# Designing against a mixed greasy and acidic patch on a Knr4/Smi1-like domain: sixteen mutants, one at a time

The target here is a Knr4/Smi1-like domain-containing protein from a Gammaproteobacteria bacterium, and the binder is a 77-residue minibinder. The site poses an awkward chemical problem. The target's strands offer greasy surface, with Phe70, Leu92, Phe94 and Phe100 alongside small residues such as Ala95 and Ala98. Right beside that, a loop carries two acids, Glu66 and Asp68, and several stretches of target backbone can still take hydrogen bonds. A binder has to cover the grease without leaving the polar groups unsatisfied.

No one has measured binding for any of these designs; both the structures and the effects described below come out of a structure prediction model.

Target sequence: MARPPVDEAEIERLRKQARKYSGCELPDELLEMLRNGEDGINSAVSPGFRLWSIEELTRGKDHAIEIDGFLMFASDDTGSTWGINAVTGEVLVFAPTAVFTSVAPSFAAFRAQLCC

Starting binder sequence: DANALLSVAVLVNAATGKLAAVRMHEPFPGVSKERLFEAIRALGVPDPEVSTVTLAGRDYRAYRARVRRKDLLRQLQ

Predicted structure:
């Protein structure tokens, strides 16, 4: 009981924001992680990797909805961000050089990589 | 270092010209991508590297260049 329960109204706001600004359906697996409190630092992914909290995703929308067709959900110390291709569901890294590199064919597959 | 060069990348929607992203190795917290883009444009960067990036059925034009950190800061304030 270290964290308050996730507000379902914020979930719905995030769903609407993702569709409107990124053209992306919010993956159920991302929502499950947020509900489970699995957001935050995970340096095993990359130095300074941080999965953004639901508050960061909804209130700091510059982080999550910057690019049409690409829903961002995480960042790291190098200035890279992770996001979801709205058409394919593929997870990509968006580098500070504006280069996209494939990481996983879906968010579910990406989540499986986070589990040791 | 005020004289350091920053590698910047500007991504625009190729069909509409709408700004999609401004990327760089050093973040400027509290400064919007639109303001960063305006500042970079005001510098008049010569001969940027131009390429095409496609994502989610959309084509983006990426402009990449190096700018002096000092010059960018002056444009922002």
């Amino acid at each position: 009981m270290a964290r308050p329960p996730v507000d379902e109204a914020e979930i719905e706001r995030l769903r609407k924001q993702a569709r409107k600004y990124s053209g992306c359906e919010l993956p159920d697996e991302l929502l499950e992680m947020l509900r489970n409190g699995e957001d935050g630092i995970n340096s095993a992914v990359s130095p300074g990797f941080r999965l953004w909290s639901i508050e960061e995703l909804t209130r700091g929308k510059d982080h999550a909805i910057e690019i049409d067709g690409f829903l961002m959900f995480a960042s790291d110390d190098t200035g890279s961000t992770w996001g979801i291709n709205a058409v394919t569901g593929e997870v990509l890294v968006f580098a500070p050089t504006a280069v996209f590199t494939s990481v996983a064919p879906s968010f579910a597959a990406f989540r499986a990589q986070l589990c040791c | 270092d005020a004289n350091a060069l920053l590698s910047v990348a500007v991504l625009v929607n190729a069909a509409t010209g709408k700004l999609a992203a401004v990327r760089m190795h050093e973040p400027f917290p509290g400064v919007s991508k639109e303001r960063l883009f305006e500042a970079i444009r005001a510098l008049g960067v010569p001969d940027p590297e131009v390429s095409t990036v496609t994502l989610a059925g959309r084509d983006y034009r990426a402009y990449r260049a190096r700018v002096r950190r000092k010059d960018l800061l002056r444009q922002l304030q």

Each mutant was built on the best design so far, which I'll call the baseline.

## 1. Arg23→Lys

Arg23 sits on the binder's second strand. In the starting design its side chain hydrogen-bonded to the target's Thr81 and to the backbone of Gly79 and Phe94, while its length lay against Phe94, Pro96 and Ala98. The swap kept the positive charge but changed the group that carries it.

With Arg23→Lys, the binder may well bind the target more avidly, according to the prediction. The swap was carried forward.

Lys23 kept all of those contacts and added packing against target Ile65. Nearby, binder Lys33 formed a salt bridge with Glu66, though binder Tyr60 lost its hydrogen bond to the backbone of Asp68. A plausible reading is that lysine's flexible, greasy chain suited this mixed surface while its charged end still served the polar groups.

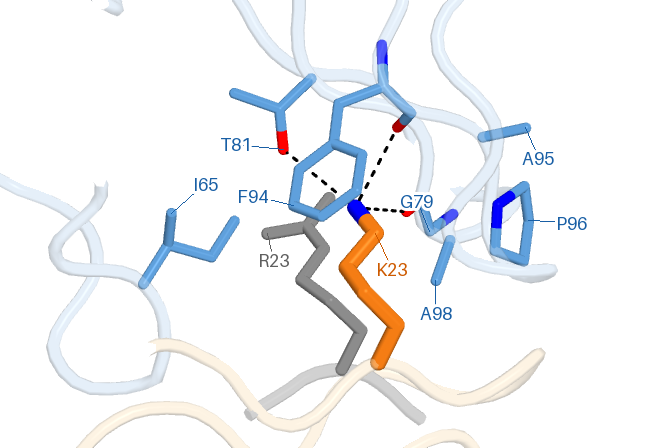
Arg23→Lys, with the old side chain in gray, the new one in orange and target residues Ile65, Gly79, Thr81, Phe94, Ala95, Pro96 and Ala98 in blue. Dashes in these pictures mark polar contacts in a single prediction; the text counts only contacts that most of the models share.

## 2. Ala56→Arg

Ala56 is in a binder loop, where its small side chain rested against the target's Gly69. The swap put a long, charged chain in its place.

Swap Ala56→Arg; predicted standing against the baseline: underperforms it. The baseline stayed as it was.

Arg56 left Gly69 and lay against target Asn85 instead. Binder Leu55 lost its own contact with Asn85, and binder Ala21 lost Ile67, while binder Leu11 picked up Ala98. The likely cost was size: the bulky arginine seems to have taken space that its neighbor had been using.

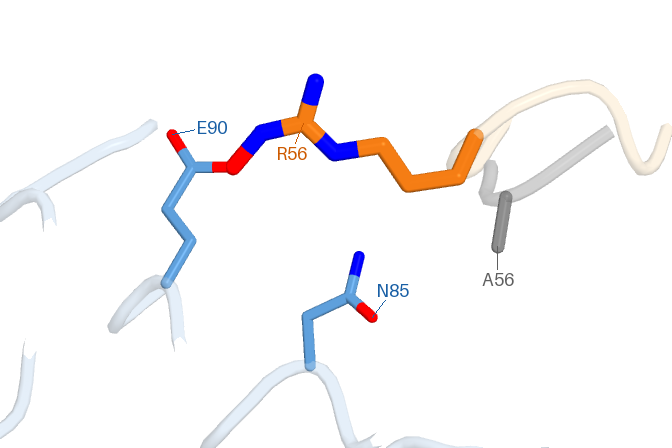
Ala56→Arg, with the old binder laid onto the new pose and target residues Asn85 and Glu90 drawn.

## 3. His25→Arg

His25, in a binder loop, packed on the target's Pro96. Arginine is longer and more firmly charged.

The predicted effect of His25→Arg on binding was neutral. It was not carried forward.

Arg25 made only marginal contact with target Asp77, Thr78, Gly79 and Pro96. The histidine's packing was given up at no visible cost, which suggests that this contact contributed little in this background.

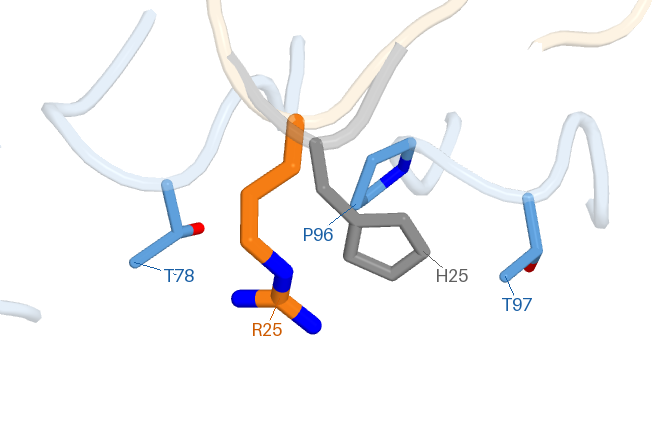
His25→Arg beside target residues Thr78, Pro96 and Thr97.

## 4. Lys23→Ile with Leu55→Gln

This mutant changed two strand positions. Lys23 made the hydrogen bonds and packing described in the first mutant. Leu55, on the third strand, packed on the target's Phe70, Asn85 and Phe100. One swap removed a charge from a partly polar spot, and the other put a polar amide on a greasy one.

Honestly, the Lys23→Ile, Leu55→Gln mutant looked like a big step backward in the prediction. The baseline was kept.

The model did not settle on a trustworthy binding arrangement, so there are no new contacts to interpret. Isoleucine's side chain cannot hydrogen-bond, and glutamine is a poorer match for phenylalanines than leucine is, so either swap could have hurt. The pair can't be separated.

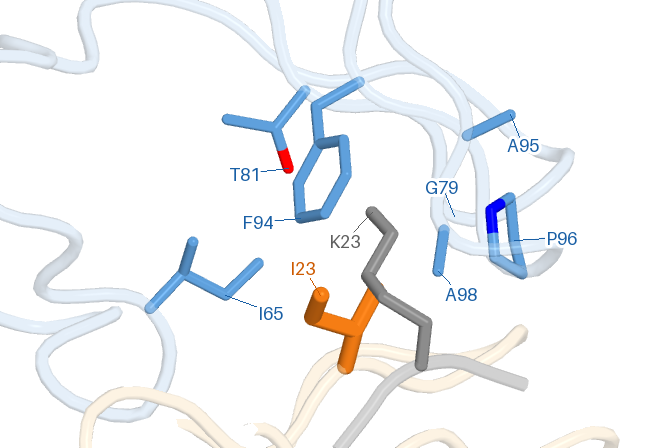
Lys23→Ile with target residues Ile65, Gly79, Thr81, Phe94, Ala95, Pro96 and Ala98.

## 5. Val53→Gln

Val53 sits on the binder's third strand and packed on the target's Phe100. Glutamine is longer and polar.

Relative to the baseline, Val53→Gln was predicted to make the binder an equivalent binder of the target. It was not carried forward.

Gln53 still packed on Phe100, and its side chain added a hydrogen bond to that residue's backbone. Binder Leu11 gained contacts with Ala98 and Phe100. Against that, two backbone-to-backbone hydrogen bonds disappeared: binder Ala20 with Glu66, and binder Val22 with Ala64. Those gains and losses may roughly have canceled.

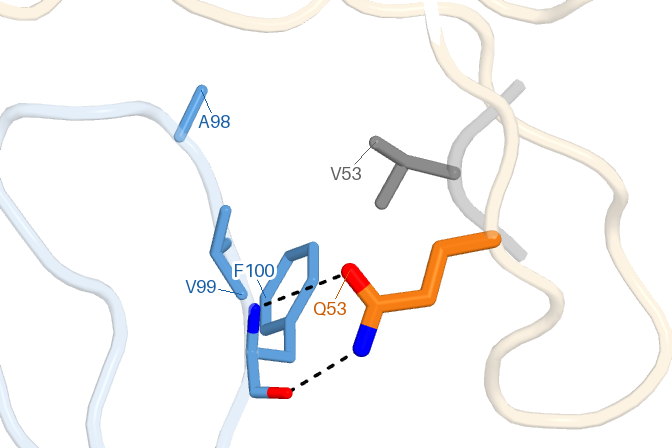
Val53→Gln beside target residues Ala98, Val99 and Phe100.

## 6. Leu11→Ile with Tyr60→Trp

Leu11, on the binder's first strand, packed on target Phe94. Tyr60, on the fourth strand, packed on target Ile67. Both swaps stayed broadly within type: one aliphatic for another, one aromatic for another.

Following Leu11→Ile and Tyr60→Trp, this binder was predicted to bind the target more weakly. Neither swap was kept.

On paper the direct contacts grew. Ile11 touched Phe94 and Ala98, and Trp60 touched Ile67 and Asp68. The one recorded loss was binder Ala21's packing on Phe94. The contacts don't really explain the result, and nothing here shows which swap was responsible.

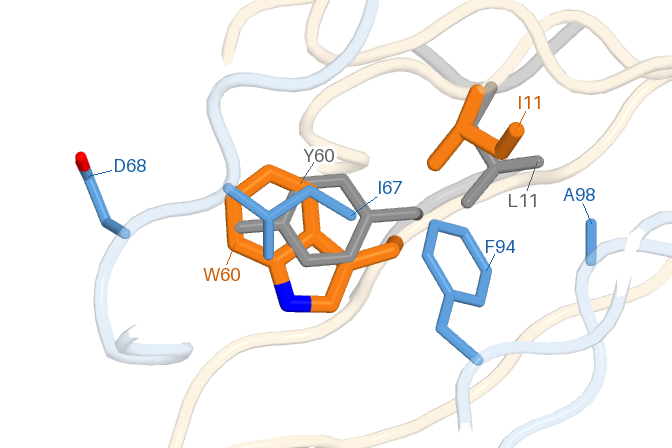
Leu11→Ile and Tyr60→Trp with target residues Ile67, Asp68, Phe94 and Ala98.

## 7. Leu55→Phe with Leu73→Val

Leu55 was still packing on target Phe70, Asn85 and Phe100. Leu73, on the binder's second helix, had no steady contact with the target. The first swap brought in a larger aromatic ring; the second trimmed an aliphatic chain.

With Leu55→Phe and Leu73→Val, the binder may well bind the target more avidly, on the computed evidence. Both swaps joined the baseline.

Phe55 kept the old contacts and added target Ile67, Gly69 and Leu92. Val73 remained away from the target. Binder Tyr60 regained its hydrogen bond to the backbone of Asp68, while binder Arg64 lost one to the backbone of Ala98. The wider greasy coverage by Phe55 is the obvious candidate for the gain, but the swaps came together, so a share for Val73 can't be excluded.

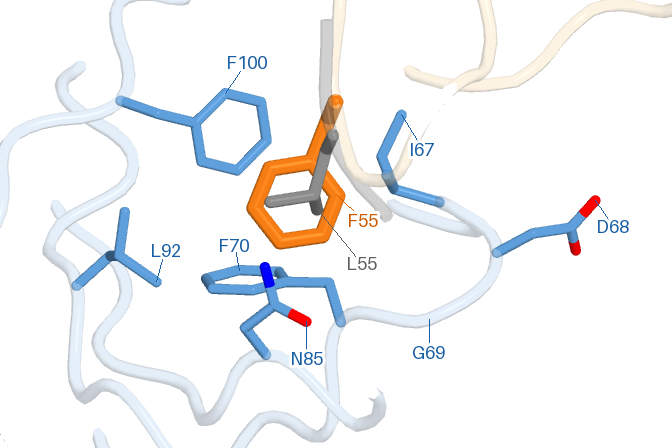
Leu55→Phe with target residues Ile67, Asp68, Gly69, Phe70, Asn85, Leu92 and Phe100.

## 8. Lys23→His with Phe55→His

Both positions went to histidine. Lys23 held its hydrogen bonds to Thr81 and the backbone of Gly79 and Phe94, along with its packing. Phe55 had the broad set of contacts just described.

Swaps Lys23→His and Phe55→His; predicted standing against the baseline: far underperforms it. Neither was carried forward.

His23 lost the hydrogen bonds to Gly79 and Thr81, though it kept the one to Phe94's backbone and gained one to Ala95's. His55 gained a hydrogen bond to the backbone of Gly69 but no longer packed on Gly69 or Leu92. Histidine is shorter than lysine and more polar than phenylalanine, so it may have been a compromise at both sites. How the loss divides between them is unknown.

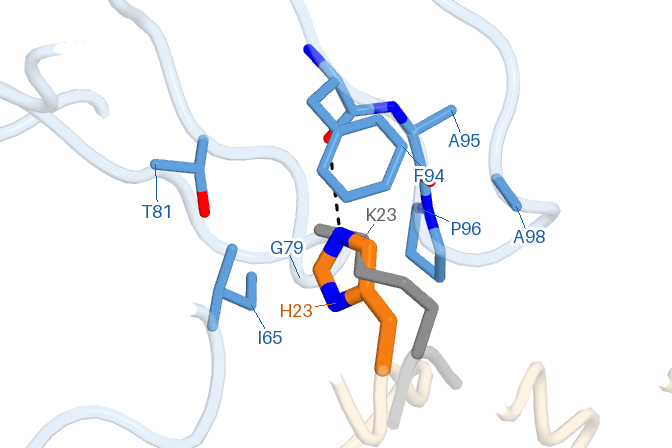
Lys23→His with target residues Ile65, Gly79, Thr81, Phe94, Ala95, Pro96 and Ala98.

## 9. Arg58→Lys

Arg58, on the binder's fourth strand, packed on the target's Asp68 and formed a salt bridge with it. Lysine kept the positive charge.

The predicted effect of Arg58→Lys on binding was neutral. The baseline kept Arg58.

Lys58 made the same packing contact and the same salt bridge. Elsewhere, binder Pro27 lost its contact with Asp77. The simplest inference is that a positive charge facing Asp68 was enough, whichever residue supplied it.

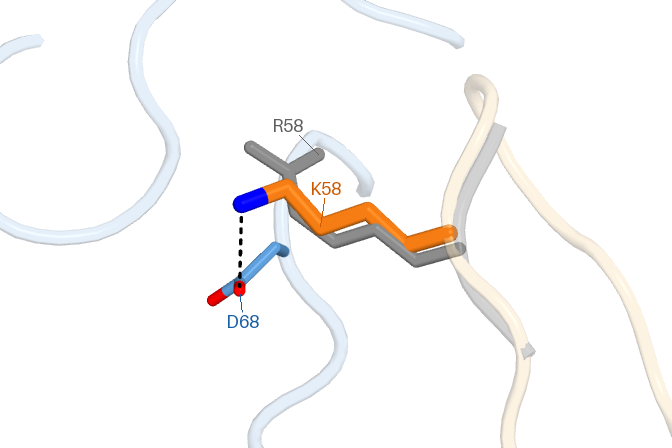
Arg58→Lys facing target Asp68.

## 10. Met24→Phe

Met24, in a binder loop, sat at the fringe of the interface, only grazing target Thr78, Gly79 and Pro96. Phenylalanine offered a larger, aromatic surface.

Honestly, the Met24→Phe mutant looked like a wash in the prediction. It was not carried forward.

Phe24 grazed the same three residues and gained no firm packing. Binder Arg64 picked up a hydrogen bond to the backbone of Ala98. A bigger side chain probably can't help much where there is so little surface within reach.

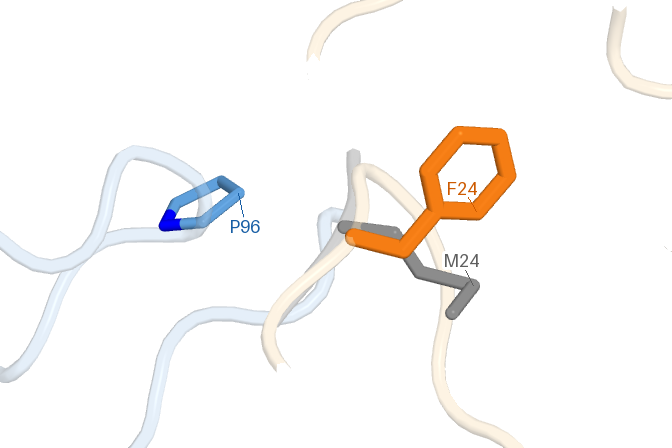
Met24→Phe near target Pro96.

## 11. Val8→Leu

Val8 lies on the binder's first strand and had no steady contact with the target. The swap made an aliphatic side chain slightly larger.

Relative to the baseline, Val8→Leu was predicted to make the binder a better binder of the target. It was carried forward.

Leu8 didn't touch the target either, and the only listed interface change was the loss of binder Pro27's packing on Asp77. The contacts therefore don't explain the gain. An effect within the binder itself is possible, but nothing here demonstrates one.

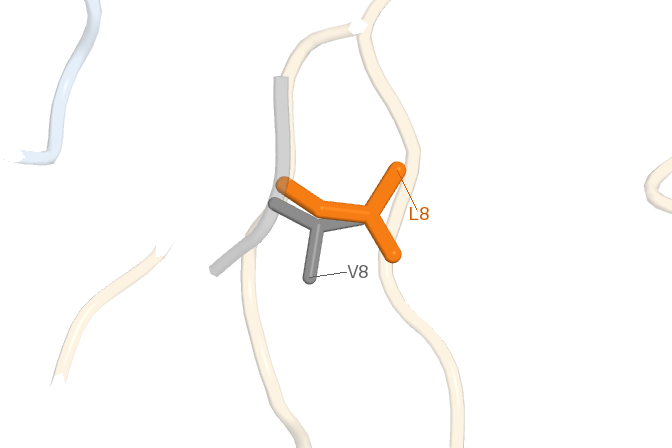
Val8→Leu, with no target residue close enough to be drawn.

## 12. Lys33→Ala

Lys33, on the binder's first helix, packed on target Ala64 and Glu66 and formed a salt bridge with Glu66. Its backbone also hydrogen-bonded with that of His63. Alanine removed the charge and most of the chain.

Following Lys33→Ala, this binder was predicted to bind the target more weakly. The baseline kept Lys33.

Ala33 kept only the packing on Ala64. The salt bridge was gone, and so was the backbone hydrogen bond. Losing the positive charge opposite Glu66 is a likely part of the cost.

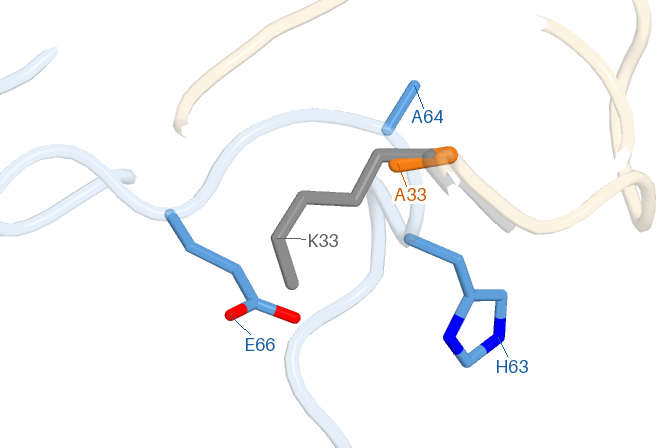
Lys33→Ala beside target residues His63, Ala64 and Glu66.

## 13. Val53→His

Back to Val53, which was packing on target Phe100 in the updated baseline. This swap replaced a compact aliphatic group with a polar aromatic ring.

With Val53→His, the binder may well bind the target far less avidly, if the prediction holds. The baseline was unchanged.

His53 had no steady contact with the target, so the packing on Phe100 was lost without replacement. That fits a preference for a side chain that can stay against Phe100.

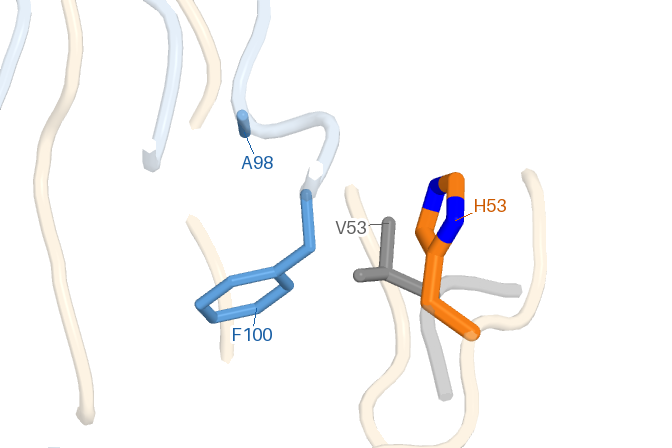
Val53→His with target residues Ala98 and Phe100.

## 14. Val31→Ile with Val53→Gln

Val31, in a binder loop, only skimmed target His63 and Ala64. Val53 packed on Phe100. Here glutamine returned to position 53, now in the updated baseline and with a partner.

Swaps Val31→Ile and Val53→Gln; predicted standing against the baseline: underperforms it. Neither was kept.

Ile31 stayed at the margin. Gln53 hydrogen-bonded to the backbone of Ala98 but gave up its packing on Phe100, unlike in the earlier single mutant. Binder Glu34 also came close to target Glu66, placing two negative charges near each other. Lost packing and that repulsion are both plausible contributors.

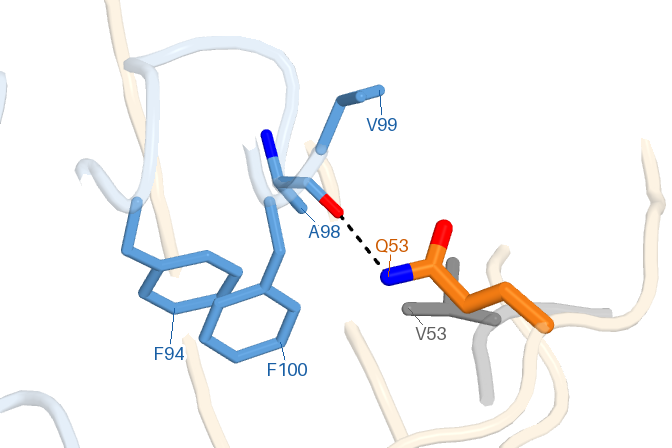
Val53→Gln with target residues Phe94, Ala98, Val99 and Phe100.

## 15. Val31→Ile

This was the loop swap on its own. Val31 still only skimmed His63 and Ala64.

The predicted effect of Val31→Ile on binding was neutral. It was not carried forward.

Ile31 sat much as valine had, and binder Lys33 lost its packing on Glu66. Since Ile31 alone did no apparent harm, the previous mutant's deficit probably depended on Gln53, alone or in combination.

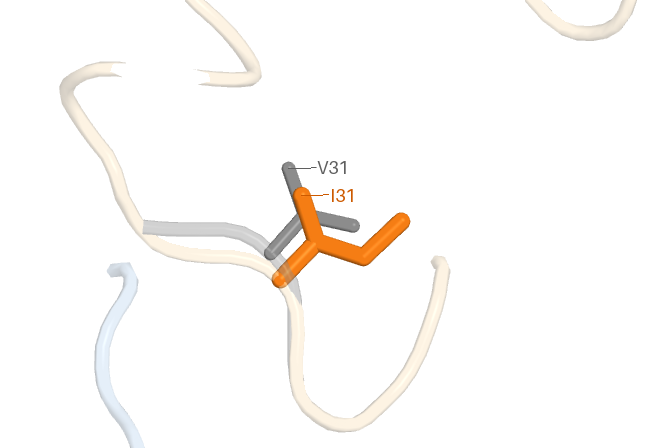
Val31→Ile, with no target residue close enough to be drawn.

## 16. His25→Arg with Val53→Gln

Both swaps had appeared singly, on an earlier baseline. His25 packed on target Pro96, and Val53 on target Phe100.

Honestly, the His25→Arg, Val53→Gln mutant looked like a large step backward in the prediction. The baseline stood.

Arg25 only brushed Thr78, Pro96 and Thr97. Gln53 again hydrogen-bonded to Ala98's backbone without packing on Phe100, and binder Glu34 again approached Glu66. Losing two packing contacts at once may explain part of it, but the individual shares remain unknown.

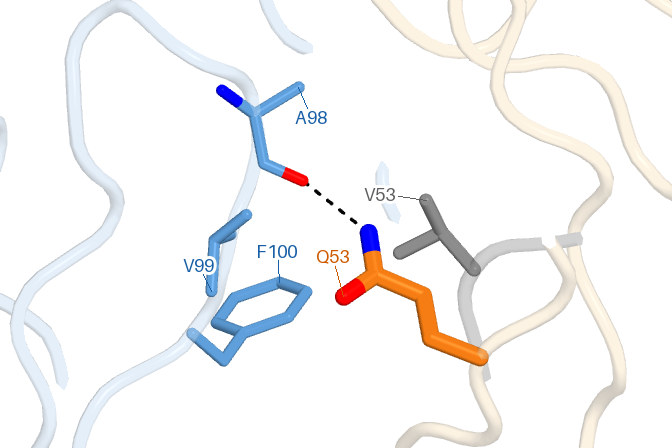
Val53→Gln with target residues Ala98, Val99 and Phe100.

## Where it ended up

The best design was the Val8→Leu mutant, which carried Arg23→Lys, Leu55→Phe, Leu73→Val and Val8→Leu together. It was predicted to be a far better binder than the start.

Final binder sequence: DANALLSLAVLVNAATGKLAAVKMHEPFPGVSKERLFEAIRALGVPDPEVSTVTFAGRDYRAYRARVRRKDLVRQLQ

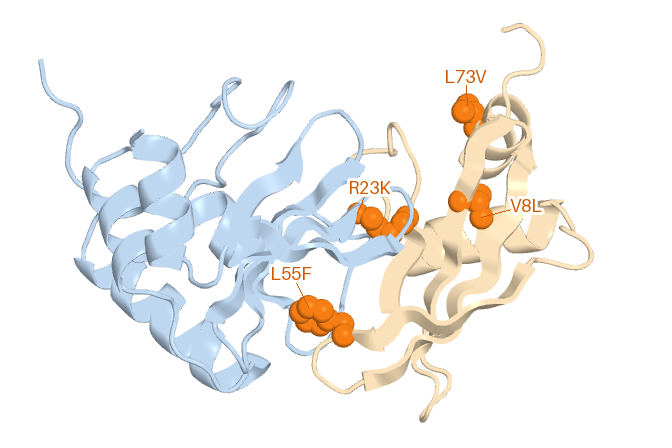
The whole final complex, with the target in pale blue, the binder in pale orange and the side chains that differ from the start as orange spheres.

## What this target wants from a binder

The predictions favor a broad greasy contact at position 55, where Phe reached across Ile67, Phe70, Leu92 and Phe100. Gln and His there both appeared in much weaker mutants, though always with a second swap. Position 23 favored a long, positively charged chain that can pack and hydrogen-bond at once: Lys was preferred to Arg, while Ile and His fared badly in those same paired mutants.

The acids want positive partners. Lys33 suited Glu66, and either Arg or Lys served opposite Asp68 at position 58. Position 53 favored Val against Phe100. His was much worse there, and Gln was tolerated once but accompanied losses in both later pairs. At position 56, small Ala was preferred to bulky Arg. Leu11 and Tyr60 are best left alone, with the caveat that they were only tested together.

Positions 24, 25 and 31 tolerated single swaps, so they offer little leverage, and position 25 deserves care in combinations. Position 8 is a reminder that a residue without target contacts can still matter to the prediction. Above all, avoid putting polar groups on the phenylalanine surface without keeping the packing, removing the positive charges that face Glu66 and Asp68, or letting a binder acid drift toward Glu66.